Biochemist: The target is a nitroreductase family deazaflavin-dependent oxidoreductase from a Chloroflexota bacterium: MTGKNIPRKIPGFAKALMRFQAFLLRRNWMGALGEELMVITVTGQKTGRTYSTPVGYLRDGNTIVALSTHGGSHWYHNALAAGQAKLEIKGQAVNARAEAITDEAERRRIFELYKRERAKNFARLFGVPVDAPAEALEQALALRVFVRFTPQGE

The starting design is a 67-residue minibinder: DEEDEFYDYDQIISFLIQSDELKDKLSDLIKEAKKSGKGSSKEINFMKKLLYLNQKAQKELEAYLQQ

Backbone model:
Amino acid sequence: MTGKNIPRKIPGFAKALMRFQAFLLRRNWMGALGEELMVITVTGQKTGRTYSTPVGYLRDGNTIVALSTHGGSHWYHNALAAGQAKLEIKGQAVNARAEAITDEAERRRIFELYKRERAKNFARLFGVPVDAPAEALEQALALRVFVRFTPQGE
Amino acid sequence: DEEDEFYDYDQIISFLIQSDELKDKLSDLIKEAKKSGKGSSKEINFMKKLLYLNQKAQKELEAYLQQ
Repeated sequence: MTGKNIPRKIPGFAKALMRFQAFLLRRNWMGALGEELMVITVTGQKTGRTYSTPVGYLRDGNTIVALSTHGGSHWYHNALAAGQAKLEIKGQAVNARAEAITDEAERRRIFELYKRERAKNFARLFGVPVDAPAEALEQALALRVFVRFTPQGE
Repeated sequence: DEEDEFYDYDQIISFLIQSDELKDKLSDLIKEAKKSGKGSSKEINFMKKLLYLNQKAQKELEAYLQQ
């Protein structure tokens, strides 16, 4: 049995749909989802090349928070290594400074913000229902890492 | 190739969130086209095919998140 942390090869038709969805999102053609998903562009540490991917986000004051699962995806690590990333939100691009959110009190505040602001998609984001037992919620939080993006006005 | 190398769980999650929304939008559009009588059968069949592919892809990718 393949472990859930080891990705299998994605079928070609699904890759095509993922690219189509990303195109729609970049055009701001996904309606209300533009309030919850952005396209992040980062530079790969190994290759020096840029790449882009949709990620979930949440506004926290004037900053933007994003989460990654399984200890952090490539975009998460590359954004933090560069200390910045380009964010495309509702068709508008902004460069932002990137900082990990490692303080436990802040991580818990952000988690509560996700429960409130992302209730519809919480189960997709955290792998458990928003009303799951406390133990399951704690495990789900423990498996996620967060980054704070602060737009730099340029 | 960077496109092939960066298929990860975050991309799957983002796809599934978008596919949930696309499912709802297509279902509503099909209902409205049938109810109003304004949608051609060609347009309705296209939306049904896209809905089918969306659901098929969703099923395939949800398997990555099992367990």

What does the site look like?

Structural biologist: The binder's first helix lies against target M18, Q21, L37, P54 and R124, while binder D10 hydrogen-bonds to target S68, T69, S73 and W75. Its second helix covers target I10, F13 and A14. All structures and binding effects here are computed predictions, not experimental findings. Each step modifies the template, meaning the best design so far.

Biochemist: Step 1 makes the replacements E5V and S14M. Binder E5 has no stable partner, and S14 hydrogen-bonds to the backbone of target P54. What happens?

Structural biologist: Predicted binding is about the same, so neither is kept. M14 trades the hydrogen bond for contact with target L37, P54, V55 and G56, perhaps an even exchange. V5 only grazes target N5.

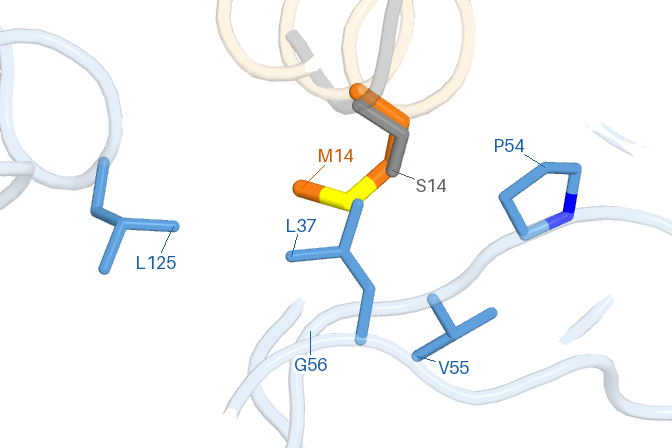
S14M beside target L37, P54, V55 and G56, with the old side chain gray, the new one orange and target residues blue. The close-ups each come from a single predicted structure, whose polar contacts are dashed; only those that persist from model to model count as bonds in the text.

Biochemist: Step 2 combines S14M with Y7V and Y9D. Binder Y7 rests against target I10, K15 and M18, and Y9 against target H70.

Structural biologist: This is predicted to boost binding and becomes the template. M14 sits as in step 1. V7 retains target I10 and M18 and forms a backbone hydrogen bond with target R8, which also makes a salt bridge with binder D9. Since S14M brings no gain alongside E5V, securing this basic target loop may be the difference.

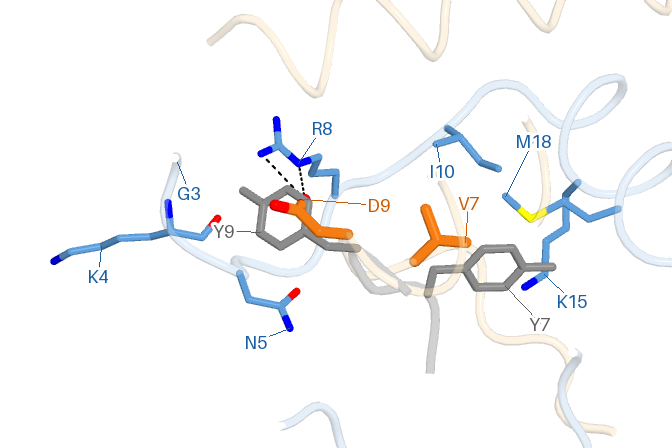
Y9D and Y7V with target N5, R8, I10 and M18.

Biochemist: Step 3 brings V7I, F15L and E60F. Binder V7 holds that loop, F15 lies against target L17, M18 and Q21, and E60 brushes target P11 and F13.

Structural biologist: Together they are predicted to diminish binding. I7 keeps the backbone bond and F60 settles against target P11 and F13, but L15 loses target L17. Leucine may cover that helix less well, though no replacement is isolated.

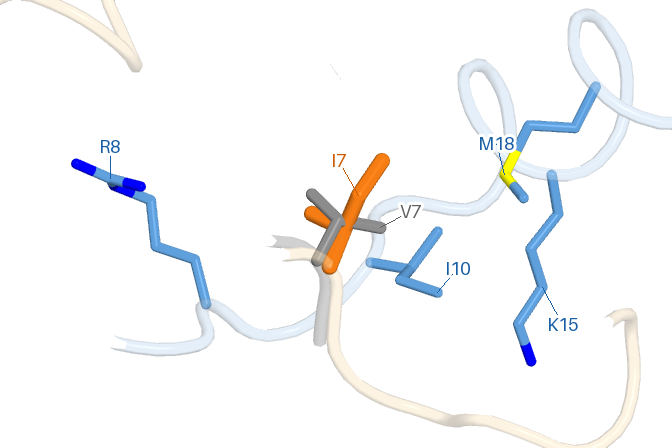
V7I with target R8, I10, K15 and M18.

Biochemist: What about D1K and L50G in step 4? Binder D1 has no lasting contact, while L50 meets target F20.

Structural biologist: The pair is predicted to diminish binding. Neither new residue engages the target. Glycine removes a hydrophobic contact and may also loosen the second helix, because its backbone is so flexible.

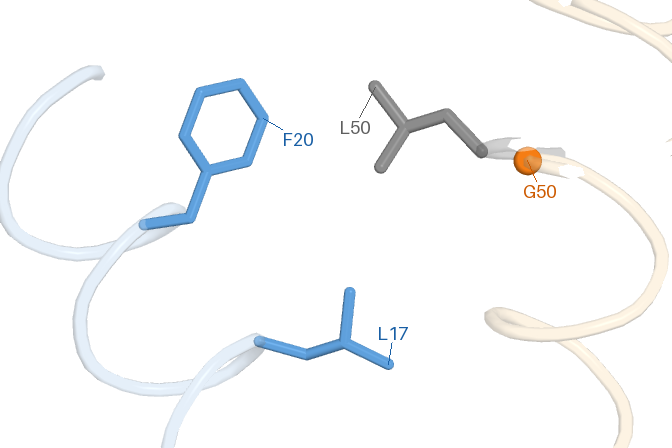
L50G near target L17 and F20.

Biochemist: Step 5 is Q18K, K25R and N54E. Binder Q18 sits among target Q21, M30, L33 and L37, K25 touches target M30, and N54 skims target L17 and Q21.

Structural biologist: Binding is predicted to diminish. R25 hydrogen-bonds to target W29's backbone and E54 to target Q21, while K18 keeps the glutamine's neighbors. Placing a charge in those largely nonpolar surroundings may cost more than the bonds return.

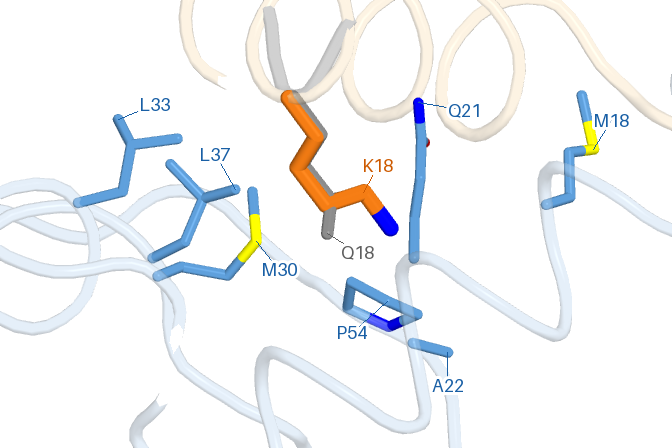
Q18K among target Q21, M30, L33 and L37.

Biochemist: Step 6 has S19D and L61V. Binder S19 lightly touches target Q21, and L61 leans on target I10.

Structural biologist: These are predicted to diminish binding sharply. D19 gains no partner, V61 hardly reaches target I10 and A14, and binder F15 loses its backbone bond to target Q21. An unpaired charge and looser packing could both contribute.

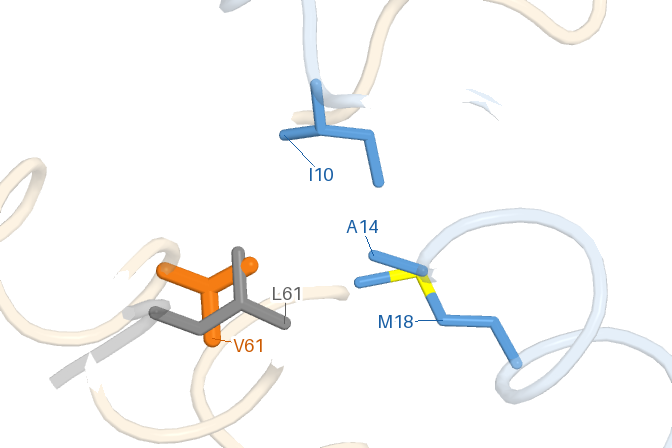
L61V with target I10, A14 and M18.

Biochemist: Step 7 pairs D8E with Q18L. Binder D8 just brushes target N5, S73 and H74, and Q18 occupies that largely nonpolar patch.

Structural biologist: They are predicted to boost binding, and both enter the template. The longer E8 hydrogen-bonds to target N5 and H74, while L18 fits against target Q21, M30, L37 and P54. Better reach and a better hydrophobic match are both plausible, but cannot be separated here.

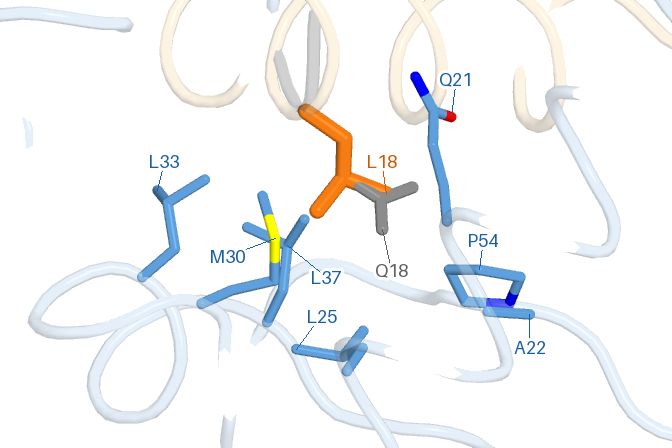
Q18L among target Q21, M30, L37 and P54.

Biochemist: And step 8, E3N with F15L? Binder E3 has no settled contact, and F15 still covers target L17, M18 and Q21.

Structural biologist: That is predicted to diminish binding greatly. N3 stays free, while L15 keeps the backbone bond to target Q21 but packs only against target M18. Losing the ring is the likelier cause.

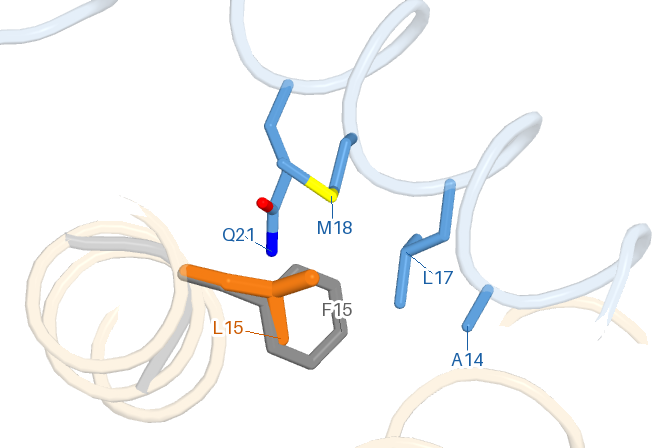
F15L with target A14, L17, M18 and Q21.

Biochemist: Step 9 makes D4T, F6D and E21K. Binder D4's backbone bonds to target K15, F6 lies along target P7, R8 and K9, and E21 meets target M30 and L33.

Structural biologist: Little change in binding is predicted, so the template stays. T4 and K21 preserve the old contacts, and D6 forms a salt bridge with target K9, possibly offsetting the lost ring.

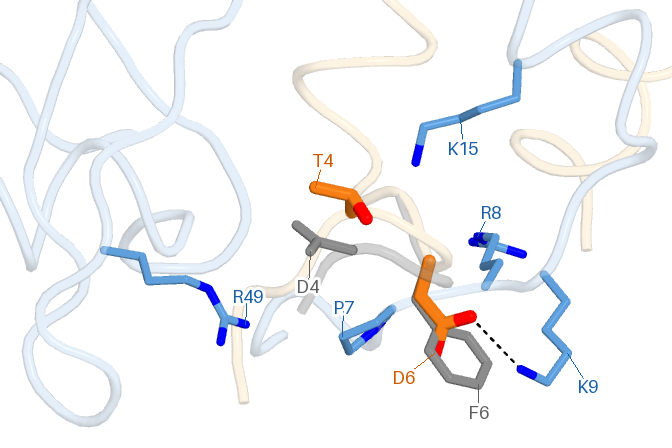
F6D and D4T with target P7, R8, K9 and K15.

Biochemist: Step 10 combines E5W and F15L. Binder E5 grazes target R8 and K9, and F15 has its usual three neighbors.

Structural biologist: Binding is predicted to diminish steeply. W5 finds no stable partner, L15 retains only target M18, and the second helix loses contacts with target F13, A14 and F20. The phenylalanine may help seat both helices.

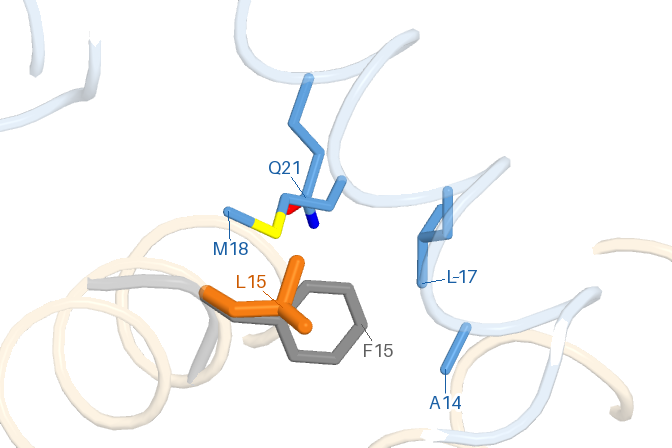
F15L facing target L17, M18 and Q21.

Biochemist: Step 11 takes that loosely placed binder E5 again, with E5V and Q66A. Q66 has no regular target contact.

Structural biologist: Predicted binding holds level, and neither is adopted. V5 touches target K9 and makes a backbone bond with target I10, apparently adding little. A66 remains unengaged.

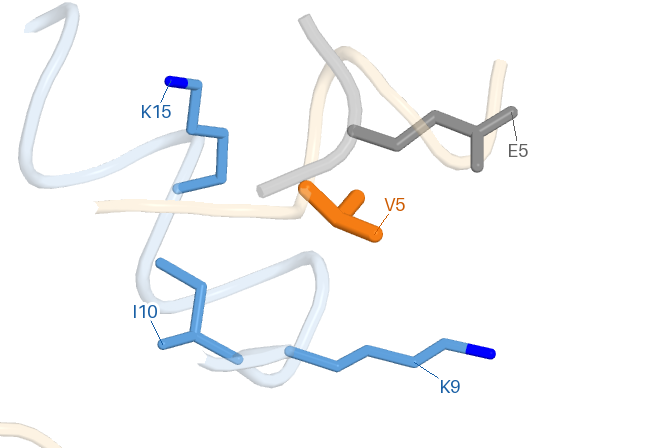
E5V near target K9, I10 and K15.

Biochemist: Step 12 is Q11H, F15L and L61E. Binder Q11 skims target M18 and T53, F15 covers target L17, M18 and Q21, and L61 meets target I10.

Structural biologist: Binding is predicted to stay about the same, leaving the template in place. H11 remains peripheral and L15 keeps only target M18, but E61 forms a salt bridge with target R8 as binder D9 loses its own. That rearrangement may compensate, though the contacts don't clearly explain why leucine is tolerated here.

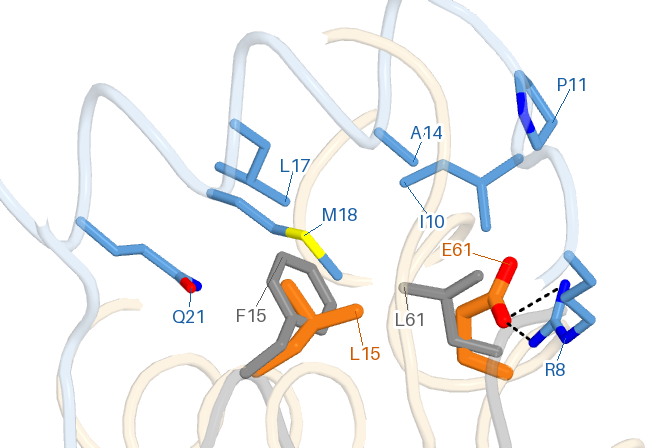
F15L and L61E with target R8, I10, L17 and M18.

Biochemist: How about E5V with E43A in step 13? Binder E5 is at the fringe of target R8 and K9, and E43 has no consistent partner.

Structural biologist: The predicted effect on binding is negligible, so the template stands. V5 again meets target K9 and I10, and A43 makes no lasting contact. Neither position seems to contribute much.

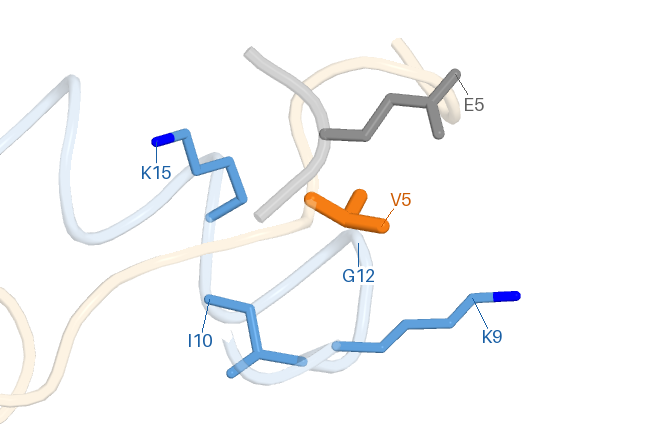
E5V with target K9, I10, G12 and K15.

Biochemist: Step 14 brings D1F, E8Q and E60R. Binder D1 is free, E8 bonds to target N5 and H74, and E60 brushes target P11 and F13.

Structural biologist: They leave predicted binding essentially unchanged and are not kept. F1 stays free, R60 rests on target P11, and Q8 bonds to the backbones of target N5 and H74. Length and hydrogen bonding may matter more than charge at position 8.

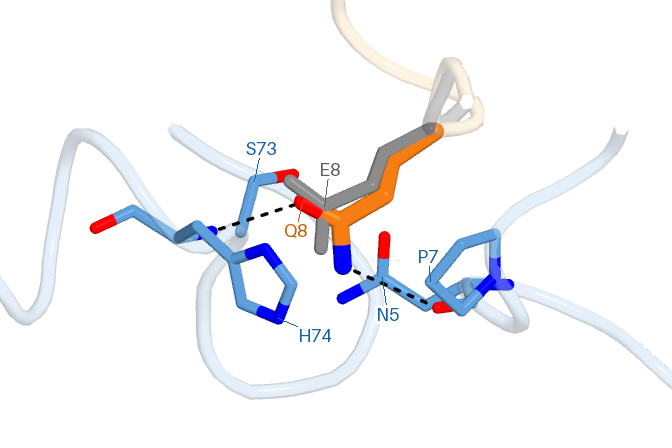
E8Q with target N5, P7, S73 and H74.

Biochemist: Step 15 joins F15L with Y64L. Binder F15 sits as before, while Y64 lies against target R8 and I10 and bonds to target K9's backbone.

Structural biologist: The combination is predicted to diminish binding. L15 loses target L17, and L64 keeps only its backbone bond to target R8. Leucine offers neither a broad ring nor a hydroxyl, so both replacements may contribute.

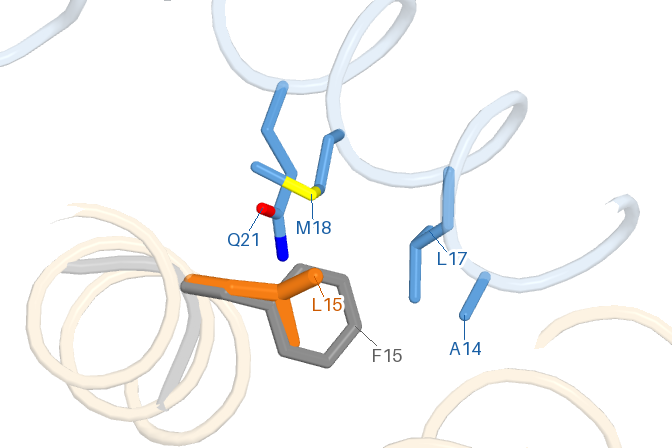
F15L beside target A14, L17, M18 and Q21.

Biochemist: Step 16 has L16V, L18M and E60M. Binder L16 touches target R124, L18 fills the patch around target M30 and L37, and E60 skims target P11 and F13.

Structural biologist: No real shift in binding is predicted, and the template remains. V16 keeps target R124, M18 adds target L25, and M60 meets target P11 and F13. Binder I13 and I17 both lose target L125, which may cancel those gains.

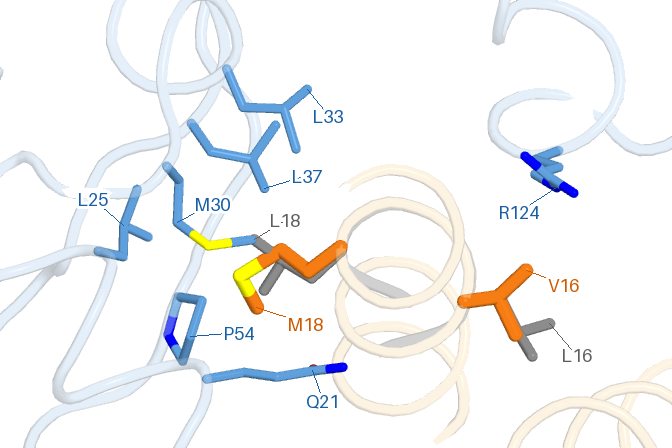
L18M and L16V with target L25, M30, L37 and R124.

Biochemist: Step 17 is F15W, L16I and K25E. Binder F15 covers target L17, M18 and Q21, L16 meets target R124, and K25 meets target M30.

Structural biologist: This set is predicted to diminish binding severely. W15 reaches target A22 and P54 but leaves target L17. I16 keeps its partner, while E25 only grazes target M30 and G31. The bulky indole may displace the binder, although the other replacements could share responsibility.

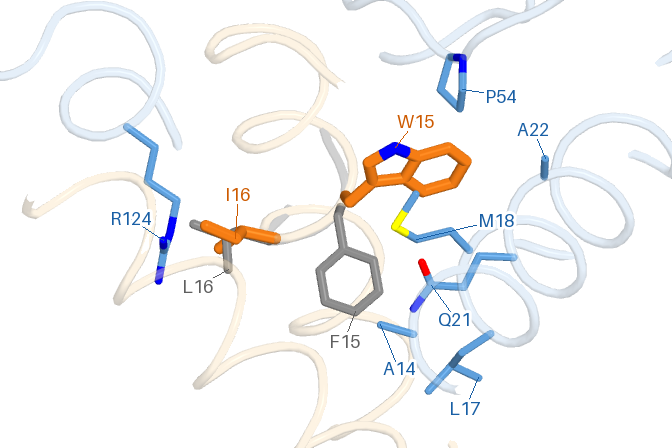
F15W and L16I with target L17, M18, A22, P54 and R124.

Biochemist: Step 18 makes M14S, L18Q and L61V. Binder M14 and L18 both contact target L37 and P54, among others, and L61 contacts target I10.

Structural biologist: These are predicted to diminish binding. S14 regains its bond to target P54 but gives up target L37, V55 and G56. Q18 returns a polar group to the patch, and V61 scarcely reaches target I10. Reduced hydrophobic packing is the likely common thread.

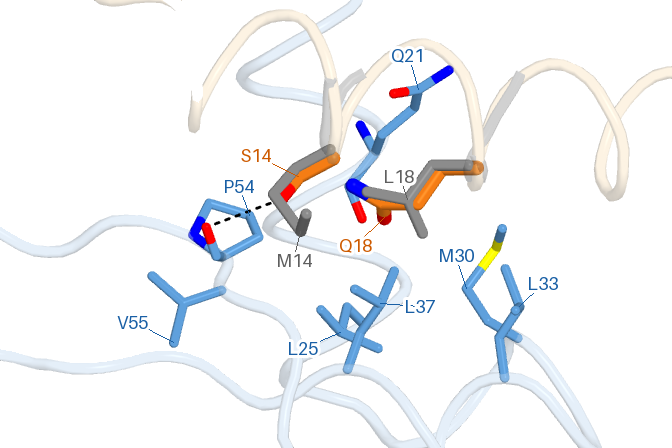
L18Q and M14S with target M30, L37, P54 and V55.

Biochemist: Which design comes out best overall?

Structural biologist: The template from step 7, carrying Y7V, D8E, Y9D, S14M and Q18L, which together are predicted to boost binding greatly over the start, with a confidently modelled interface: DEEDEFVEDDQIIMFLILSDELKDKLSDLIKEAKKSGKGSSKEINFMKKLLYLNQKAQKELEAYLQQ

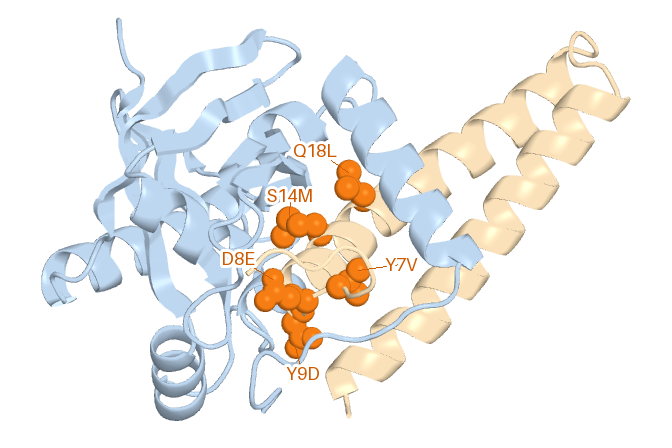
The final complex, with the target pale blue, the binder pale orange and side chains that differ from the start as orange spheres.

Biochemist: So what does this target want from a binder?

Structural biologist: The predictions favor a hydrophobic face on the first helix: binder M14 against the target strand from P54 to G56, leucine or perhaps methionine at 18 near target M30 and L37, and F15 across target L17, M18 and Q21. Nearby, they favor V7 and an acidic D9 at target R8, and a long hydrogen-bonding side chain at 8 for target H74. On the second helix, they favor keeping L50 against target F20, and L61 and Y64 against target I10. Binder D10's hydrogen bonds and D20's salt bridge with target R124 persist, though no step tests them.

Judging from combined replacements, the predictions disfavor lysine at binder position 18, aspartate at 19, glycine at 50, valine at 61, and tryptophan or, in most settings, leucine at 15. Extra contacts at the edges, such as positions 5 and 60, bring no evident gain in predicted binding.